# Stepwise mutation of a minibinder against a Rhodobacterales PAS domain-containing protein

The target was a PAS domain-containing protein from Rhodobacterales.

Target sequence: MSITRKSHAFILSVRIPLTLADTRQPDAPLVLANPAFEELTGYPLEEVEGHNCRFLQGGIPQPEARSEIRAAIEEEREVQVMLKNRHRDGTVFDNLLFMYPLGEGLFLGSQFRMPATARIDSTIARHQEIVGVANALAEEMAGQRLKINRTSSDAVAQTVRAWMAKGY

Starting binder sequence: DLKEQFKENYEILKKYKKKYDYSDKEIEEFLIFFLEYVIDLMGSPDAKEIYEENKKFIKKMVKNN

Structure prediction before any mutation:
């Protein structure tokens, strides 16, 4: 099922880098990305749509992160994963990837470019903001209010602390 | 500031209006849907007043363009 025009416009217009992947199509292509995503990654939206988001990894081997993403898709659950991504200009950056199932095989994705010094509070705030977007989109698609079990702020904080301890 | 945020959202939708064949009525509806999402996040006792104030702002902004 495709998203509604309202949900499409919502994703397009928000200032958070957002993508929408359709995991029921072969190779789980991105079916939408917004201008904030284009600004973050340097890739024009027309080059992004129709492709699996792995292109952002720029050939950097990250089997553990890819396995976590694959498992989350198969289990239709959300996930937060630290990745190395490559900007269109070749610059490598650390990206905290948030992925949230919306139903019908659709996943909302968001990229949070981690600064040299990661901030737990800003990461929690971004998680909460994206959860709000994901809930709004899922409820709009379902035509009813849903109770959705989301990753807690405490769990996100633990994830960020682990990365900080590793020197990410 | 919510009003500045909705101005930014509106400018993006206006930029892509032709590409996605949005009407002005649809843009207004999209922004009101976004406002509803913001209000749900707040959980404030002032939520109804904030909603009505920003709904009026959105309608005026879209109408004047």

All structures and binding outcomes described here were computed, and none was measured in an experiment.

## Step 1. N9H

N9, in the binder's first helix, formed a hydrogen bond with the backbone of target S13. Its mutation to histidine was predicted to improve binding, and N9H became the incumbent.

H9 kept that bond, added another to S13 and packed against target S13 and V14, while binder Y37 gained a hydrogen bond to the backbone of target G132. The imidazole ring probably suited this site because it combines polar atoms with a flat packing surface.

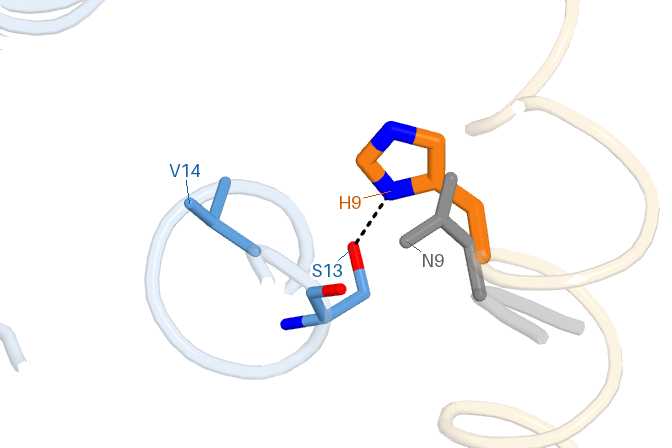
N9H beside target S13 and V14, with the old side chain in gray, the new one in orange and target residues in blue. Here and below, any dashes link polar atoms that lie close in one sampled model; the description keeps to bonds found in a majority of the models.

## Step 2. L13H/E26R

Binder L13, in helix 1, lay against target A9 and S13, and binder E26, in helix 2, formed a salt bridge with target R5. With both replaced, computed binding went down sharply.

No reliable pose was obtained. Histidine may have fitted the small hydrophobic contact poorly, and arginine would have put a positive charge beside target R5, but the two effects were not separated.

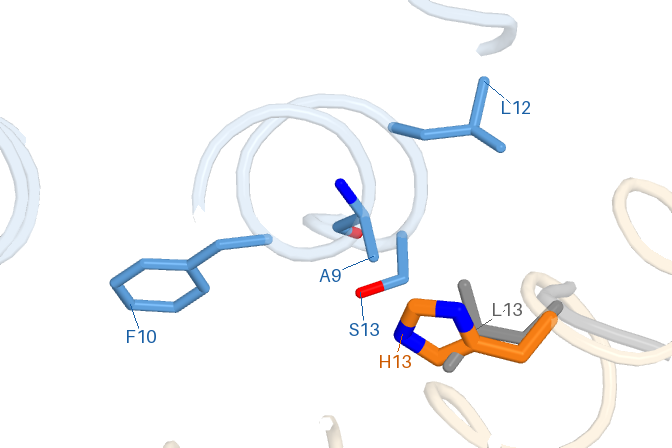
L13H with target A9, F10, L12 and S13, the variant overlaid on the earlier pose.

## Step 3. H9R/F34A

Binder H9 packed against target S13 and V14 and hydrogen-bonded to S13, while F34, in binder helix 2, covered target A9 and F10. The double mutant was inferior by the score.

R9 touched only target S13, without hydrogen bonds, and A34 reached only target F10. Binder F33 and Y37 gained contact with target W163 and T159, respectively, but Y37 left target G132 and A136. Losing either ring could have accounted for the decline.

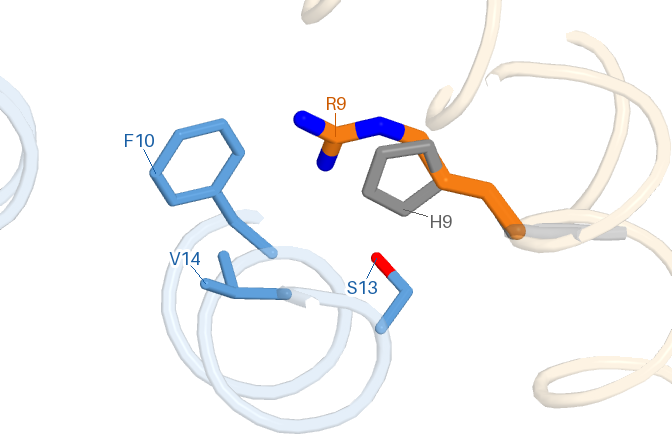
H9R with target F10, S13 and V14, the old binder overlaid on the new pose.

## Step 4. Y20F/E26M

Binder Y20, at the end of helix 1, packed against target H8 and L12 and made a backbone hydrogen bond to target R5, the salt-bridge partner of binder E26. These mutations were predicted to impair binding severely.

The variant could not be placed with confidence. It lacked both the tyrosine hydroxyl and the carboxylate facing target R5, and either loss may have mattered.

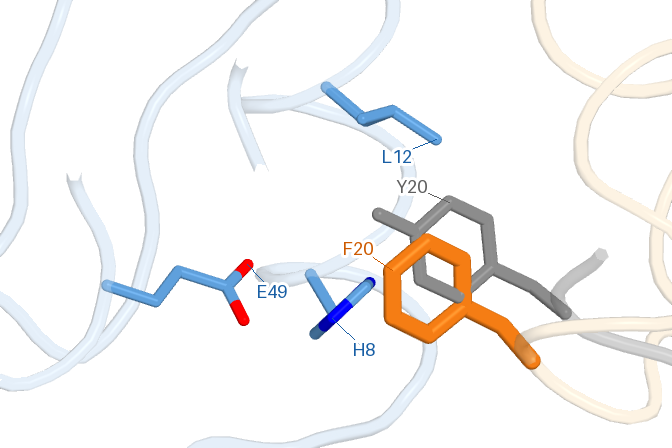
Y20F near target H8, L12 and E49.

## Step 5. E8D/Y20G

Binder E8, in helix 1, only grazed target R15, whereas the ring of binder Y20 rested on target H8 and L12. The pair of mutations was predicted to be very harmful.

The binding mode became uncertain. Glycine removed a whole aromatic side chain and tends to destabilize helices, making Y20G the likelier cause, although it was not tested alone.

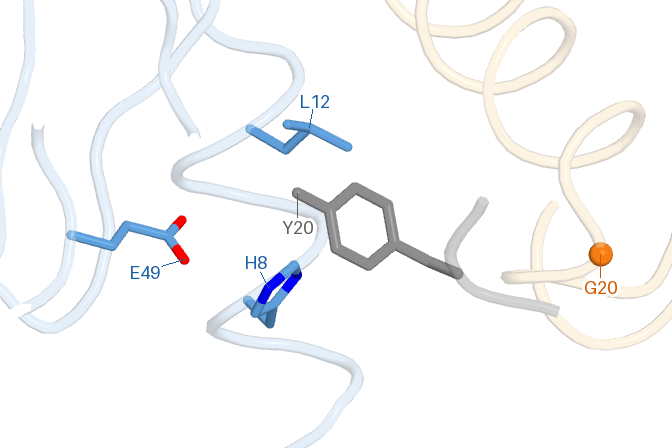
Y20G with target H8, L12 and E49, the variant overlaid on the earlier pose.

## Step 6. Y37F/D40R

In binder helix 2, Y37 packed against target G132 and A136 and hydrogen-bonded to the G132 backbone, while D40 made marginal contact with target R145. Computed binding went up, and Y37F/D40R was carried forward in the new incumbent.

F37 now lay against target T159 and W163, and R40 had no persistent partner. Binder F33 gained target W163 and Y168, and binder Y22 gained target R5. Losing the hydroxyl may have released ring 37 toward the target's C-terminal helix, although D40R could also have encouraged the move.

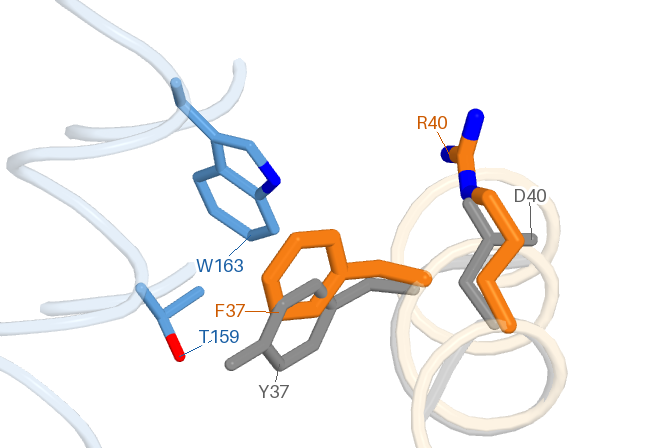
Y37F/D40R with target T159 and W163, the old binder overlaid on the new pose.

## Step 7. L41M

Binder L41, in helix 2, made no lasting contact with the target. Methionine there was predicted to be harmless but no better, and the incumbent was retained.

M41 also stayed off the target, as might be expected for an exchange of similar hydrophobic residues outside the interface.

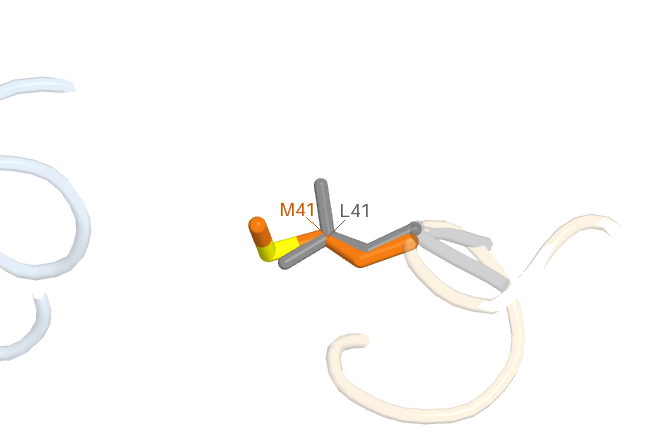
L41M, with no target residue near enough to be drawn.

## Step 8. Y16G/F33W/F34M

Binder Y16, in helix 1, packed against target L12, P35 and L45. In binder helix 2, F33 touched target K6, W163 and Y168, and F34 touched target A9, F10 and W163. The triple mutant was far inferior by the score.

The pose shifted, and G16 lost hold of the target. W33 lay against target K6, F10, A136 and E140, M34 kept only target F10, and binder Y20 lost a hydrogen bond to target E49. Weakened packing on both helices was a plausible cause, with no single mutation identifiable as responsible.

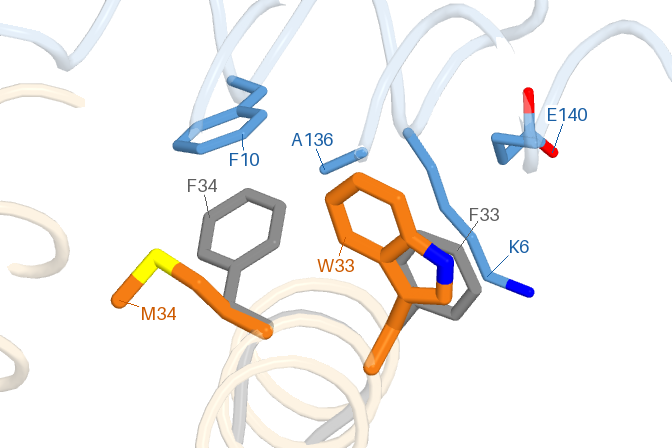
F33W/F34M with target K6, F10, A136 and E140, the old binder overlaid on the new pose.

## Step 9. H9F/F33L/D46N

Binder H9 touched target F10, S13 and V14 and hydrogen-bonded to S13, and binder F33 met target K6, W163 and Y168. D46, in a binder loop, had no regular target partner. A large fall in computed binding followed the three mutations.

No dependable pose emerged. Phenylalanine could not reproduce the side-chain hydrogen bonding of histidine, and leucine offered less surface than the F33 ring, so both changes were suspect.

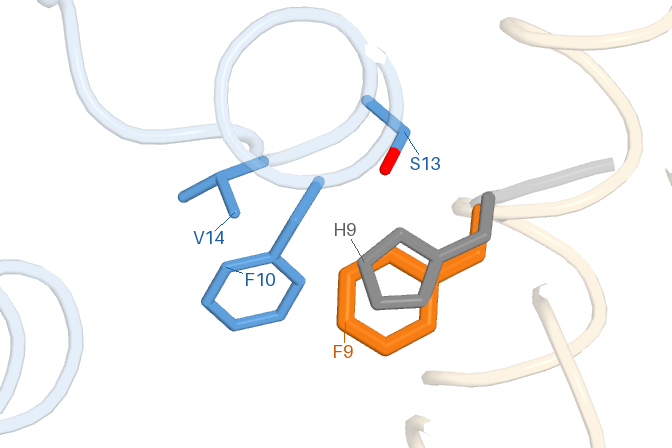
H9F near target F10, S13 and V14.

## Step 10. K3R

K3, near the start of binder helix 1, did not engage the target consistently. With arginine in its place, computed binding was essentially unchanged, and the mutation was not kept.

R3 preserved the positive charge and likewise found no stable target contact.

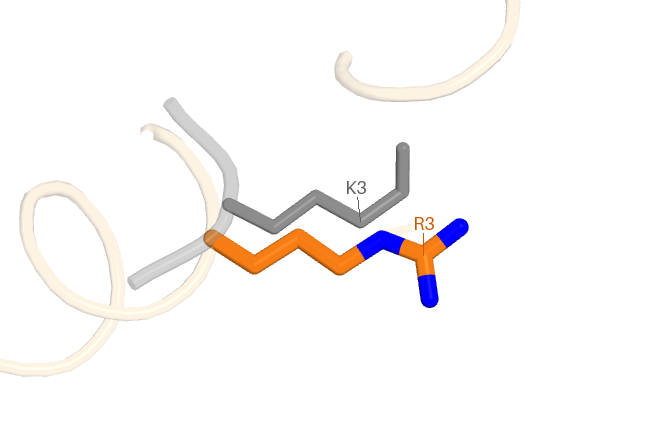
K3R, with no target residue within drawing range.

## Step 11. D21E/E26Y/F30D

Binder D21, in the loop after helix 1, made a backbone hydrogen bond to target R5, and binder E26 paired with the same arginine. F30, in binder helix 2, packed against target R5, K6 and A9. Together, the mutations were predicted to impair binding greatly.

The modelled placement was unreliable. Removing the salt bridge and exchanging a packed ring for a short, charged side chain probably undermined the contacts around target R5, though the individual contributions were unresolved.

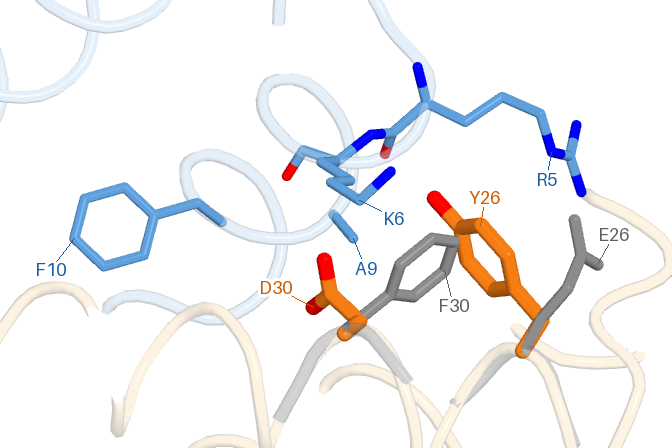
F30D and E26Y with target R5, K6, A9 and F10, the variant overlaid on the earlier pose.

## Step 12. Y22W/F30Y

Binder loop residue Y22 packed against target R5 and L12 and hydrogen-bonded to target H8, while binder F30 lay on target R5, K6 and A9. Enlarging both side chains was predicted to be strongly harmful.

W22 touched target A9 and L12 but lost R5 and the bond to H8, whereas Y30 kept the partners of F30. Binder F37 picked up target F10 and G132, and binder H9, I12 and Y16 each lost a contact. The added bulk may have changed how the binder sat.

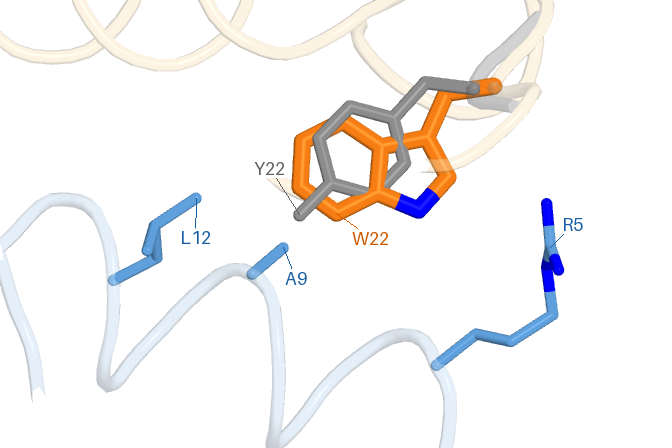
Y22W with target R5, A9 and L12, the old binder overlaid on the new pose.

## Step 13. F37W/V38L/L41M

In binder helix 2, F37 rested on target T159 and W163, while V38 and L41 had no sustained target contacts. The triple mutant was superior by the score and became the incumbent.

W37 packed against target A162, W163 and K166, while L38 and M41 remained off the target. The broad indole plausibly fitted this surface of methyl, aromatic and lysine methylene groups. L41M alone had been neutral, but an indirect contribution from either accompanying mutation could not be excluded.

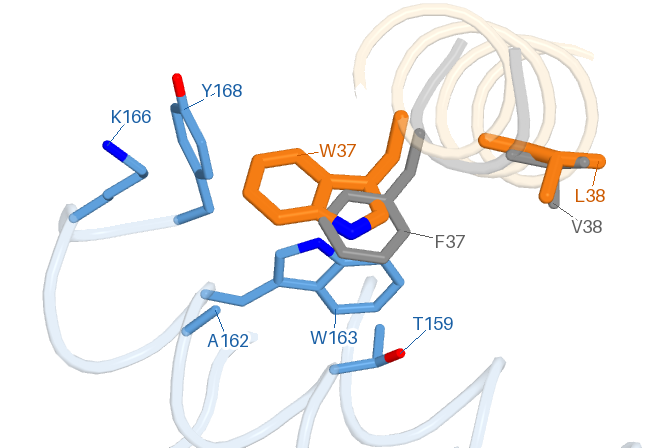
F37W and V38L near target T159, A162, W163, K166 and Y168.

## Step 14. Y16F/W37F/N54G

Binder Y16 packed against target L12, P35 and L45 and now also hydrogen-bonded to target E38. Binder W37 lay on target A162, W163 and K166, and N54, in binder helix 3, had no steady target partner. Computed binding dropped steeply in this variant.

F16 kept the packing but not the hydrogen bond. F37 moved to target F10, G132, V133 and A136, and binder R40 came near the like-charged target R145. Either aromatic mutation could have prompted the rearrangement, and glycine may have weakened helix 3.

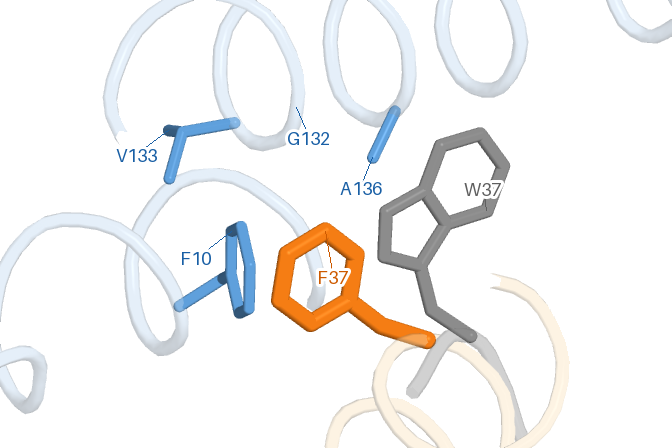
W37F with target F10, G132, V133 and A136, the old binder overlaid on the new pose.

## Step 15. E8D/Y16F

Binder E8 packed against target R15, and binder Y16 bonded to target E38 while touching target L12, P35 and L45. By the score, the variant was markedly inferior.

D8 scarcely reached target R15, and F16 lost target E38 and L45. Although unmutated, binder W37 gained target F10, G132 and V133, and binder Y20 lost its bond to target E49. The resemblance to step 14 pointed toward the shared Y16F mutation.

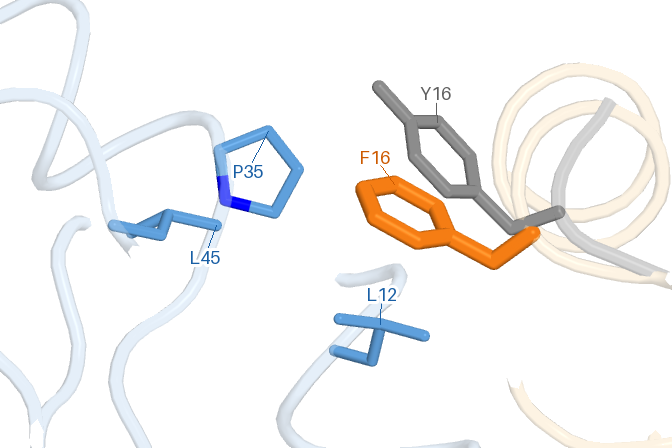
Y16F with target L12, P35 and L45, the old binder overlaid on the new pose.

## Step 16. Y16F

This mutation removed only the hydroxyl of binder Y16, the residue bonded to target E38 and packed on target L12, P35 and L45. It was predicted to impair binding severely.

F16 retained only target L12 and P35. Binder Y20 lost its bond to target E49, binder F33 left target W163, and binder W37 gained target F10 and A136. The hydroxyl therefore appeared to help fix the orientation of the whole binder, and its loss could have sufficed to explain steps 14 and 15.

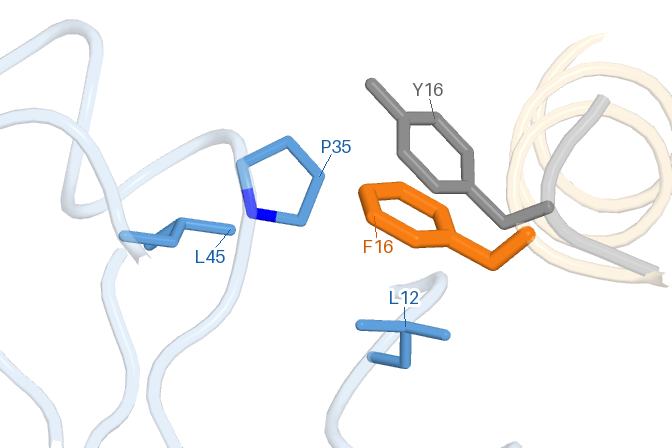
The single mutation Y16F with target L12, P35 and L45, the old binder overlaid on the new pose.

## Step 17. F34A

Binder F34 spanned target A9, F10 and W163. Truncating it to alanine was predicted to be harmful.

A34 made no lasting target contact, and new contacts by binder Y22 and F30 did not compensate. The ring probably filled a hydrophobic space between the target's N- and C-terminal helices that a methyl group could not, which may also have contributed in step 3.

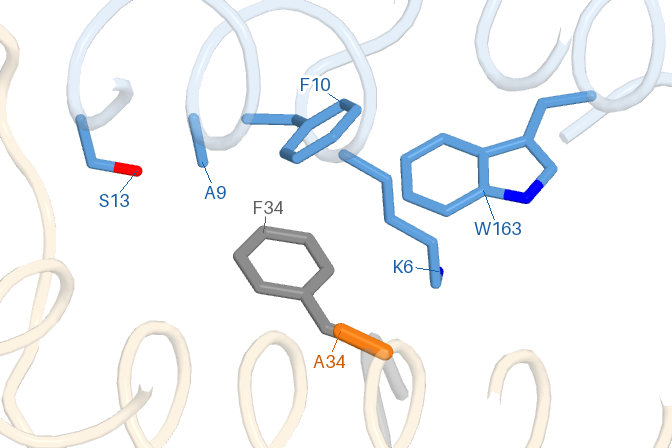
F34A near target K6, A9, F10, S13 and W163.

## Step 18. Y16F/W37F

Binder Y16 engaged target L12, P35, E38 and L45, and binder W37 engaged target A162, W163 and K166. With phenylalanine at both positions, computed binding went far down.

F16 touched only target L12 and P35, and F37 lay on target F10, G132 and A136. Binder E8 gained a salt bridge with target R15, but binder Y20 lost its bond to target E49. Because Y16F alone had caused a large decline, any added cost of W37F remained unclear.

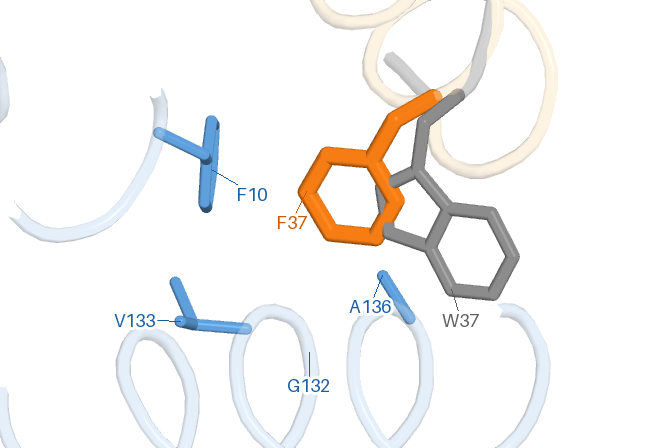
W37F with target F10, G132, V133 and A136, the old binder overlaid on the new pose.

## Step 19. E8D

Binder E8 lay against target R15. Shortening it to aspartate was predicted to be harmless, with no gain, so the incumbent stood.

D8 kept the contact and formed a salt bridge with target R15, which for reasons the contacts did not reveal brought no benefit. The result suggested that the partner mutations had driven the losses in steps 5 and 15.

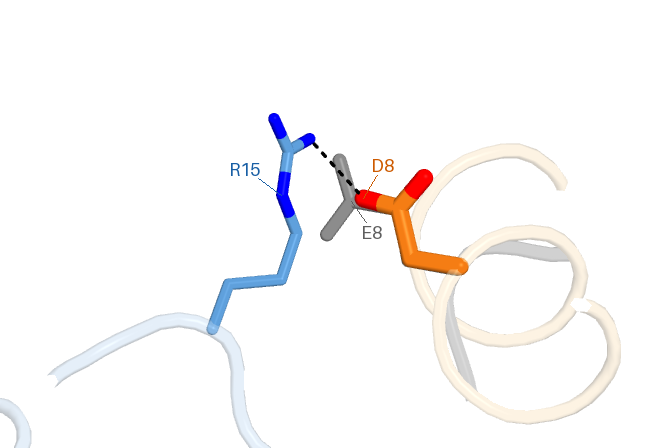
E8D beside target R15.

## Final design and the target's preferences

The best design was the incumbent from step 13, carrying N9H/Y37W/V38L/D40R/L41M relative to the start. It was far superior to the starting binder by the score, and its interface was predicted with confidence.

Final binder sequence: DLKEQFKEHYEILKKYKKKYDYSDKEIEEFLIFFLEWLIRMMGSPDAKEIYEENKKFIKKMVKNN

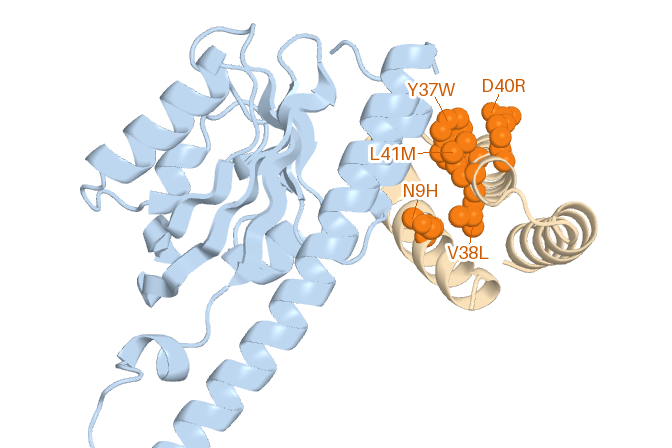
The final complex, with the target in pale blue, the binder in pale orange and side chains that differ from the start as orange spheres.

On binder helix 1, the predictions favored rings able to both pack and hydrogen-bond: H9 at target S13, Y16 at target P35 and E38, and Y20 at target H8, L12 and E49. Single mutations supported the first two directly. Binder I12 and L13 added aliphatic packing around target S13, binder K19 paired with target E46, and either acidic residue served at binder position 8.

Around target R5, the favored arrangement comprised the backbones of binder Y20 and D21, the rings of binder Y22 and F30, and an acidic binder E26, although these were changed only in combinations. Further along binder helix 2, the predictions favored large hydrophobic aromatics, with F33, F34 and W37 surrounding target W163.

The changes to avoid, on computed evidence, were removal of the binder's Y16 hydroxyl or F34 ring and, less certainly, replacement of H9, loss of the E26 charge or added bulk at positions 22 and 30. Variants in which binder residue 37 returned toward target F10 and G132 consistently scored poorly. The predictions favored keeping that ring against target A162, W163 and K166.